Side-chain changes in a minibinder against ribonuclease VapC9

The target, archaeal ribonuclease VapC9: MKVLLDTNALMVPGQFGVDLFEGLEELGFREFLVPRPVLRELAALVSLAESRRDRTAARIGLALADRCEILEASGEADDAILNLALESGASVFTNDKELKKKLSTRGVTVIHLRQRRRLEIANRKEF

The starting binder, 65 residues long: QNRIIPEDEFLDQFDELLQMIDRDEGGEEVRRRLEDFIDNPYLPEVNKRFARFLLKFYEERRRRQ

Structure prediction before any mutation:
Amino acid sequence: MKVLLDTNALMVPGQFGVDLFEGLEELGFREFLVPRPVLRELAALVSLAESRRDRTAARIGLALADRCEILEASGEADDAILNLALESGASVFTNDKELKKKLSTRGVTVIHLRQRRRLEIANRKEF
Amino acid sequence: QNRIIPEDEFLDQFDELLQMIDRDEGGEEVRRRLEDFIDNPYLPEVNKRFARFLLKFYEERRRRQ
Repeated sequence: MKVLLDTNALMVPGQFGVDLFEGLEELGFREFLVPRPVLRELAALVSLAESRRDRTAARIGLALADRCEILEASGEADDAILNLALESGASVFTNDKELKKKLSTRGVTVIHLRQRRRLEIANRKEF
Repeated sequence: QNRIIPEDEFLDQFDELLQMIDRDEGGEEVRRRLEDFIDNPYLPEVNKRFARFLLKFYEERRRRQ
């Protein structure tokens, strides 16, 4: 299974100490995809995030991208995530409430982090 | 050795270790420093989680080499 990671997702390990890839692998995801705009956003956060923890989390997120396949995309990160998910059939890991709504409305499977510790599918509808 | 570590000091050392891993520097010293954090009874559990995560990241980078 494929999963697209947004900026928030790649910040999770540095913000909460959660092994993102182990959690996604437990859910059956083996392909980790990152749109180029997400990397640009992380690179900006390394310098511009207001908190030191978030700057460190952005550096960790960039380093974790080495395990990911980088997808070329234009435009802003949220638009890239939605368009790539619709094109590829990939699931999306995000805790962004507005992005979760957009994805769910379009039938995209969403994974999120619950209670700062466990990944789960947020919009499961099947058996 | 085992002491209370102020949060800013923990973050300084964590950032340094992350940078060392990124640059492939420090070798086994990186592992030892992370294990010292994990074994420190005065380190908050949240900071031990960060140290364990970084240790896994270190081990993964070495495996790729």

The site has two parts. One target helix presents Arg52, Arg53, Thr56 and Arg59, then nonpolar Ile60, Ala63 and Leu64, then Asp66 and Arg67. Beside it lies the stretch from Pro13 to Glu22. Binder helix 1 faces the arginine-rich end, while helix 3 spans both parts.

All structures and effects described here come from a structure prediction model, and real binding may differ. Each design is made from, and compared with, the current lead, initially the starting binder. Changed residues belong to the binder, and their contact partners to the target.

1. Asp15Trp with Arg64Tyr is expected to reduce affinity. Neither new side chain can be placed reliably, but the loss of Asp15's salt bridges to target Arg52 and Arg59, and its hydrogen bond to Thr56, is a plausible cause.

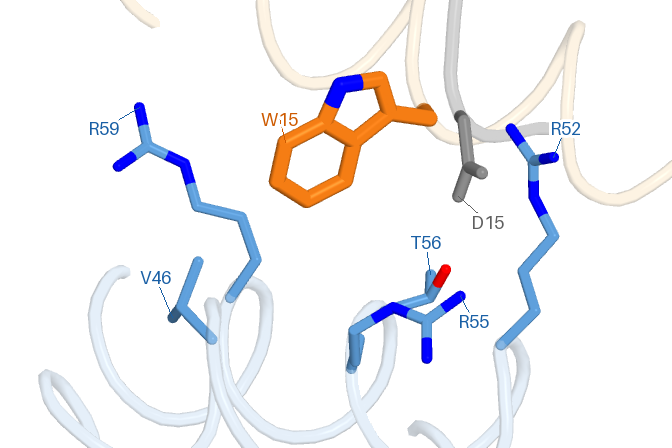
Asp15Trp, with the old side chain gray, the new one orange, and target residues including Arg52, Thr56 and Arg59 blue. Dashes in these pictures mark polar contacts in a single prediction; the discussion ignores those that don't recur across predictions.

2. Glu7Gln, Phe14Tyr, Leu18Ser and Phe57Tyr are predicted to destabilize the complex. The resulting pose is uncertain. The changes remove the charge that pairs with target Arg53 and add polarity opposite Ile60, Ala63 and Leu64, and either could be costly.

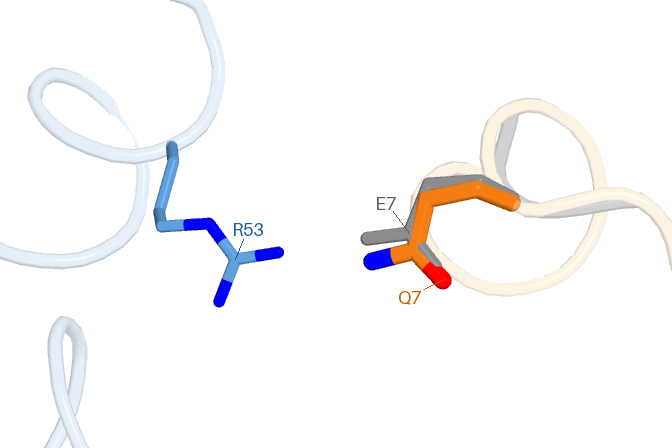
Glu7Gln beside target Arg53, with the variant laid onto the current lead's pose.

3. Phe14Gly and Lys56Arg leave expected affinity about the same. Glycine gives up packing against target Thr56 and Ile60, and arginine pairs with Asp19 but not Glu22. New packing elsewhere, including binder Phe50 against Ile60, may compensate. The current lead stays.

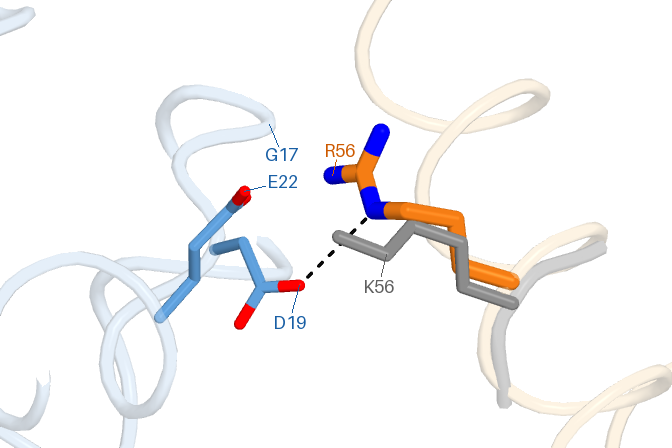
Lys56Arg with target Gly17, Asp19 and Glu22.

4. With Leu11Tyr, Phe14Met, Leu18Trp and Asp22Tyr, predicted stability is essentially unchanged. Trp18 and Tyr22 both rest on target Ala63, but Met14 makes no lasting contact and binder Glu7 loses its salt bridge to Arg53. Gains and losses seem to cancel, and nothing is kept.

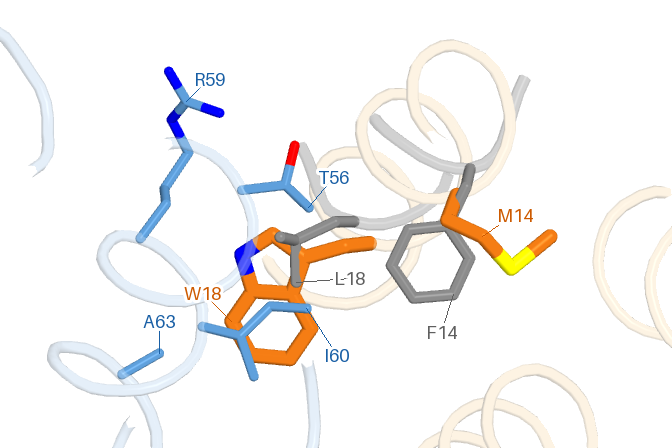
Leu18Trp and Phe14Met with target Thr56, Arg59, Ile60 and Ala63.

5. Reduced affinity is expected from Glu7Asp, Leu11Ala, Phe14Met and Phe53Gln. No dependable geometry emerges. Phe53 covers target Pro13, Ile60 and Leu64 in the current lead, a nonpolar patch that probably suits glutamine poorly, though the other changes may contribute.

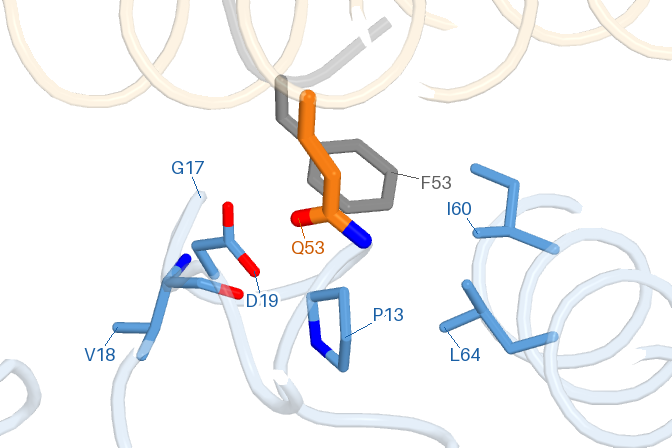
Phe53Gln among target residues including Pro13, Ile60 and Leu64.

6. Phe50Trp and Phe53Ile are expected to enhance affinity greatly. Tryptophan, whose ring carries an NH that phenylalanine lacks, hydrogen-bonds to the backbone of target Gly14 and lies against Arg53, Thr56 and Ile60. Ile53 fits against Pro13, Gly17 and Val18, and binder Arg64 gains a salt bridge to Asp66. Neither change can be credited alone, and both enter the current lead.

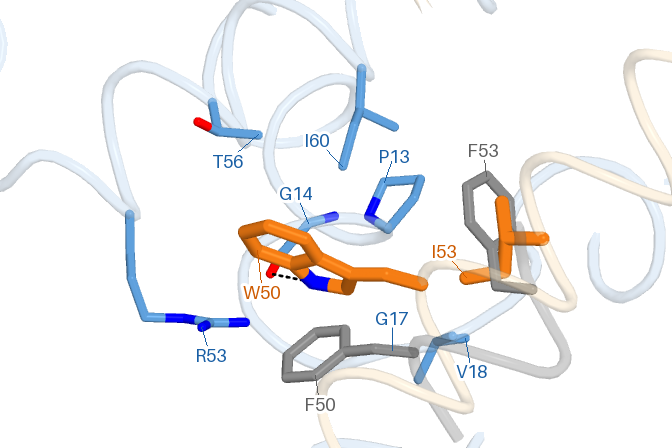
Phe50Trp and Phe53Ile with target Pro13, Gly14, Gly17, Val18, Arg53, Thr56 and Ile60.

7. Leu18Tyr with Ile53Glu is predicted to destabilize the complex severely. Tyr18 retains contact with target Arg59 but not Ile60. Glu53 trades nonpolar packing for a place near target Asp19, where repulsion may outweigh its new salt bridge to Arg67.

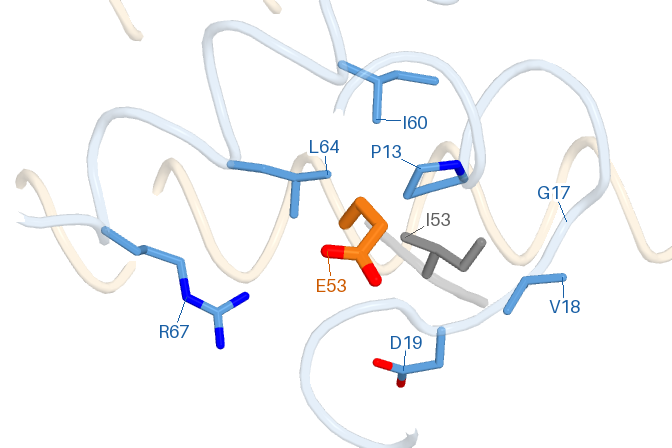
Ile53Glu among target residues including Pro13, Val18, Asp19 and Arg67.

8. Asp12Lys and Arg61Tyr are expected to reduce affinity sharply. The model cannot settle on a pose. In the current lead both positions form salt bridges, Asp12 to target Arg52 and Arg61 to Asp66, and lysine would set one positive charge against another.

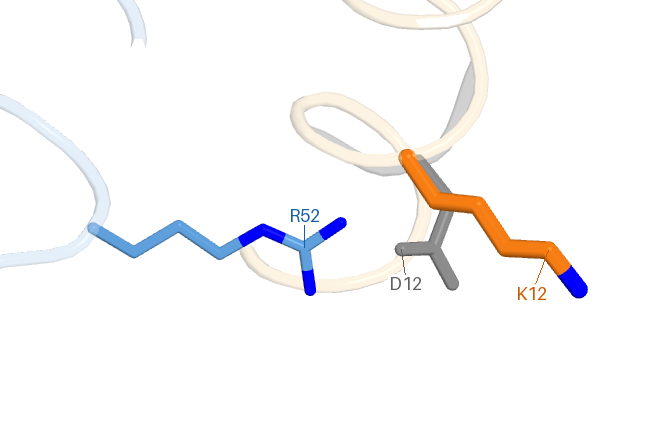
Asp12Lys beside target Arg52.

9. Gln19Asp and Trp50Ile are predicted to stabilize the complex. The binder's new Asp19 forms a salt bridge with target Arg59, as its Asp22 now does too. Ile50 still touches Gly14 but lacks tryptophan's hydrogen bond and wider reach. The added charge pairing may more than repay that loss, and this design becomes the current lead.

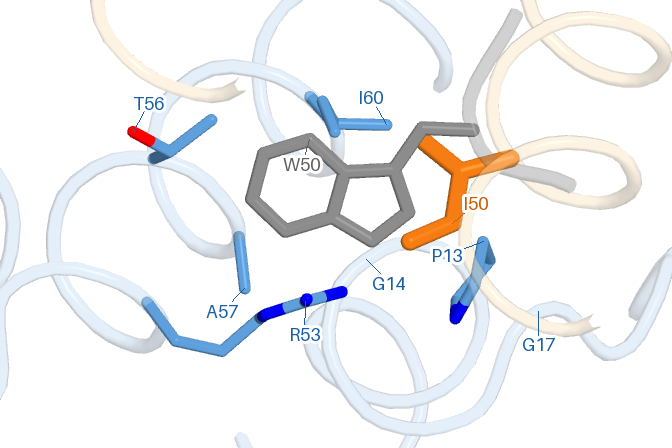
Trp50Ile among target residues including Gly14, Arg53, Thr56 and Ile60.

10. For Glu7Trp with Asp15Gln, a large reduction in affinity is expected. Trp7 lies against target Arg53 without the former salt bridge. Gln15 only grazes Arg59, whereas aspartate engages Arg52, Thr56 and Arg59. Neutral side chains appear to be poor substitutes for these two carboxylates.

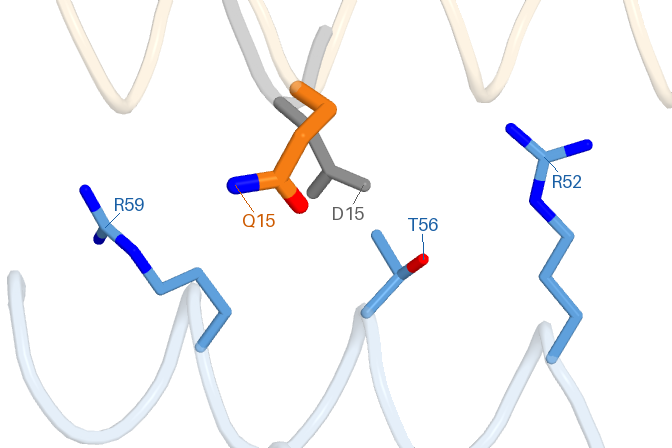
Asp15Gln with target Arg52, Thr56 and Arg59.

11. Asp12Asn and Phe14Pro are predicted to destabilize the complex strongly. Asn12 hydrogen-bonds to target Arg52 in place of a salt bridge, and binder Asp15 loses its bonds to Arg52 and Thr56. Proline, having no backbone NH, may also distort helix 1.

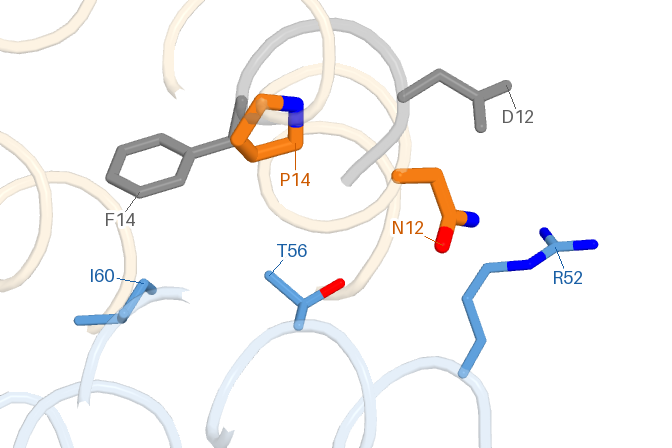
Asp12Asn and Phe14Pro with target Arg52, Thr56 and Ile60.

12. Together, Asp19Glu, Ile50Tyr, Ile53Gly and Arg64Ile are expected to reduce affinity greatly. The new contacts are too uncertain to read. Glycine does remove a side chain that reaches from target Pro13 to Leu64, and Ile64 cannot replace the salt bridge to Asp66.

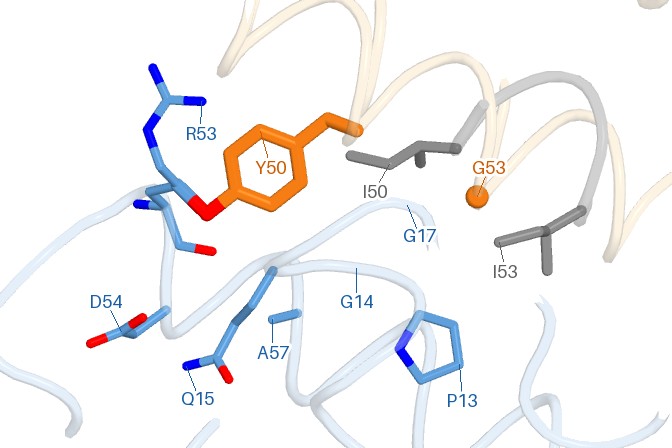
Ile50Tyr and Ile53Gly near target residues including Pro13, Gly14 and Gly17.

13. The prediction for Asp12Glu, Leu18Met, Val46Ile and Phe57Asn is a destabilized complex. Met18 and Ile46 preserve their predecessors' contacts, so suspicion falls on the others. Glu12 scarcely meets target Arg52, and Asn57 keeps Leu64 but loses Ala63 and Asp66.

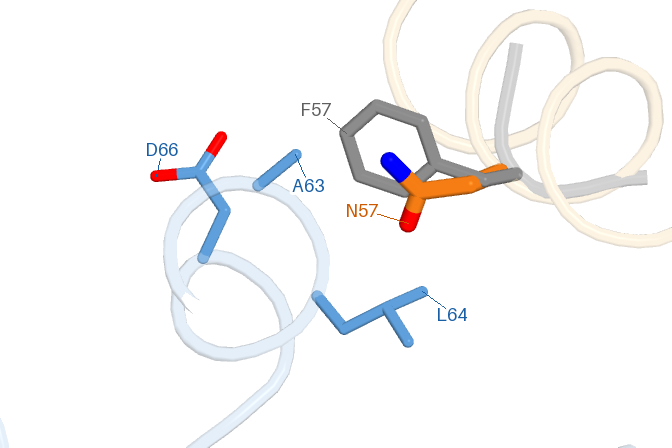
Phe57Asn with target Ala63, Leu64 and Asp66.

14. Glu7Met, Leu18Ala, Ile53Phe and Lys56Glu are expected to reduce affinity steeply. The binder's placement is doubtful. Likely liabilities include the missing charge opposite target Arg53 and an acid where Lys56 pairs with target Asp19.

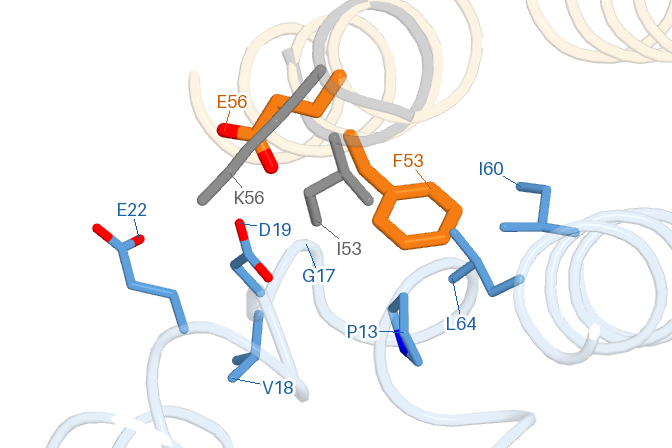
Ile53Phe and Lys56Glu, laid onto the current lead's pose, near target residues including Pro13, Asp19 and Glu22.

15. Asp19Glu with Ile50Ser makes little difference to predicted stability. Binder positions 19 and 22 lose their salt bridges to target Arg59, while Ser50 hydrogen-bonds to the backbone of Pro13, perhaps in compensation. Neither change is carried forward.

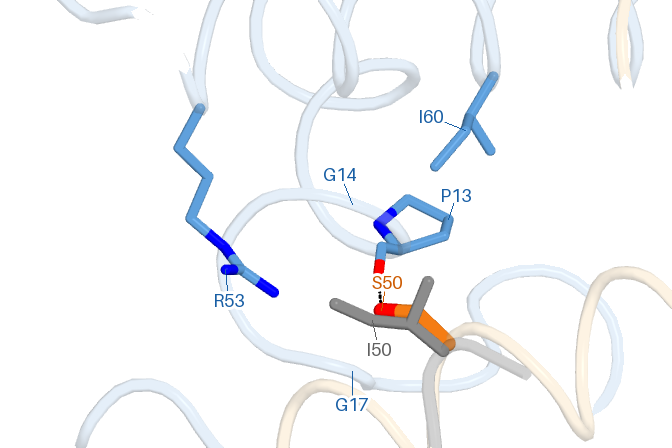
Ile50Ser among target residues including Pro13, Gly14 and Gly17.

16. Expected affinity holds roughly level with Phe14Tyr and Phe57His. The ring at position 14 shifts from target Ile60 to Thr56. His57 still covers Ala63 and Leu64, suggesting that another flat ring can serve here. The current lead is retained.

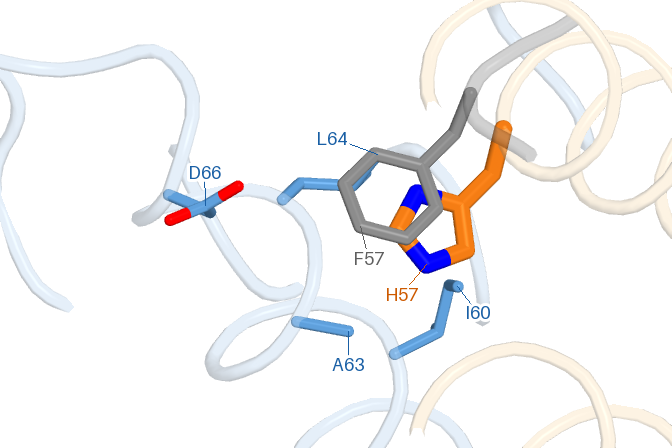
Phe57His with target Ile60, Ala63, Leu64 and Asp66.

17. Leu11Ala and Arg64Met are predicted to destabilize the complex. Leu11 lies across target Arg52, Arg53 and Thr56, whereas alanine reaches only Arg52 and loses the backbone hydrogen bond to it. Met64 gives up the salt bridge to Asp66. Either change could account for the result.

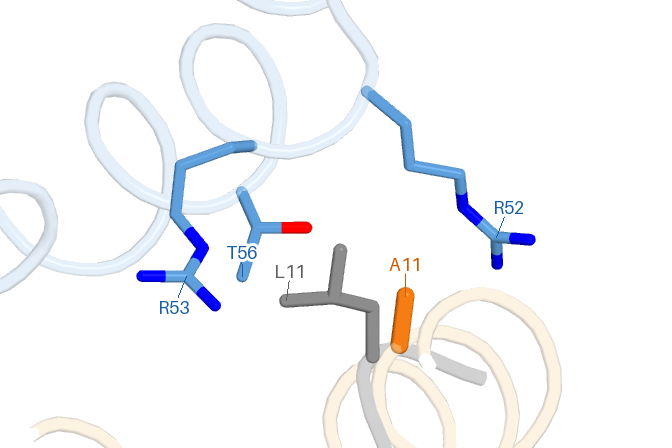
Leu11Ala with target Arg52, Arg53 and Thr56.

18. Phe14Met with Ile53Tyr is expected to reduce affinity. Met14 leaves target Ile60, and Tyr53 keeps Pro13, Asp19 and Leu64 but loses Gly17 and Val18. Since other designs tolerate replacing Phe14, a poorer fit of tyrosine against the target loop seems the likelier cause.

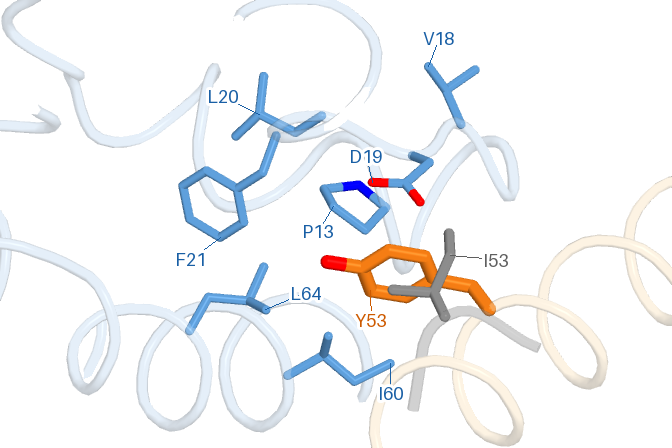
Ile53Tyr among target residues including Pro13, Val18, Asp19 and Leu64.

19. Phe14Ala, Leu18Thr, Asp22Met and Arg49Gly are predicted to stabilize the complex. Met22 exchanges a salt bridge to target Arg59 for packing against Ala63, and binder Arg61 pairs with Asp66. Yet positions 14 and 18 lose Ile60, and Gly49 forfeits hydrogen bonds to the backbone of Phe16 and Gly17, so the contacts do not fully explain the gain. All four changes are kept.

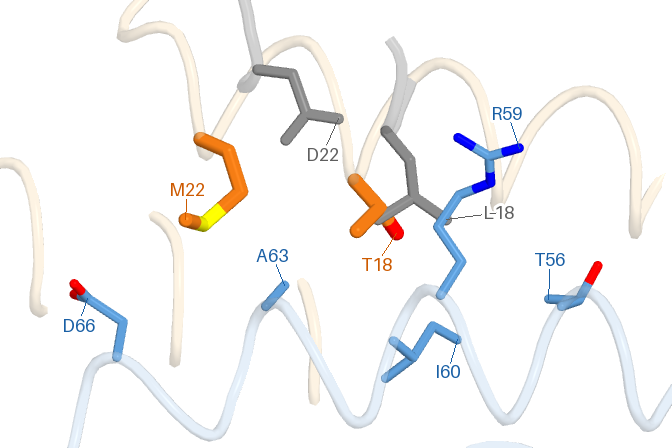
Leu18Thr and Asp22Met with target Thr56, Arg59, Ile60, Ala63 and Asp66.

Design 19 is the best overall, with a confidently modelled interface and far higher expected affinity than the starting binder. It differs from that binder by Phe14Ala, Leu18Thr, Gln19Asp, Asp22Met, Arg49Gly, Phe50Ile and Phe53Ile.

Its sequence: QNRIIPEDEFLDQADELTDMIMRDEGGEEVRRRLEDFIDNPYLPEVNKGIARILLKFYEERRRRQ

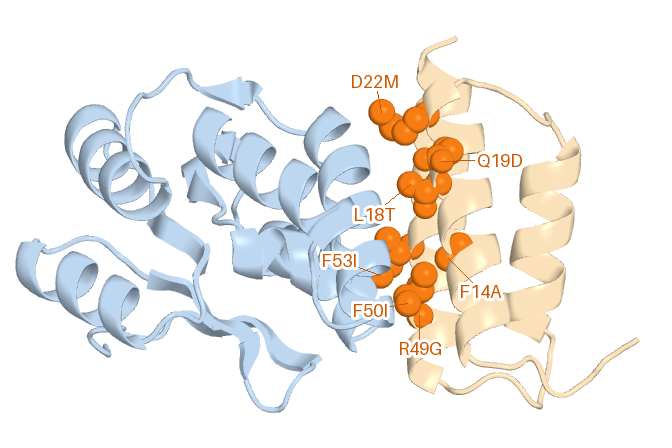
The final complex, with the target pale blue, the binder pale orange and side chains that differ from the start as orange spheres.

The predictions favor an acidic face on binder helix 1, with Glu7, Asp12, Asp15 and Asp19 meeting target Arg52, Arg53 and Arg59. Nonpolar side chains accompany them, Leu11 against Arg52, Arg53 and Thr56, and Met22 against Ala63. On helix 3 they favor branched, nonpolar Ile53 against the target's Pro13 and adjoining loop, and a ring at position 57 over Ala63 and Leu64. Complementary charges border this packing: binder Lys56 meets target Asp19, Arg61 and Arg64 meet Asp66, and Glu60 meets Arg67. Binder positions 14 and 50 need no large side chain.

Because every design combines changes, lessons about single positions remain inferences. With that caution, the predictions argue against neutralizing or reversing the acids at binder positions 12 and 15, shortening Leu11, putting proline in helix 1, removing the positive charges at 56 and 64, or replacing Ile53 with an acid, glycine or an aromatic ring.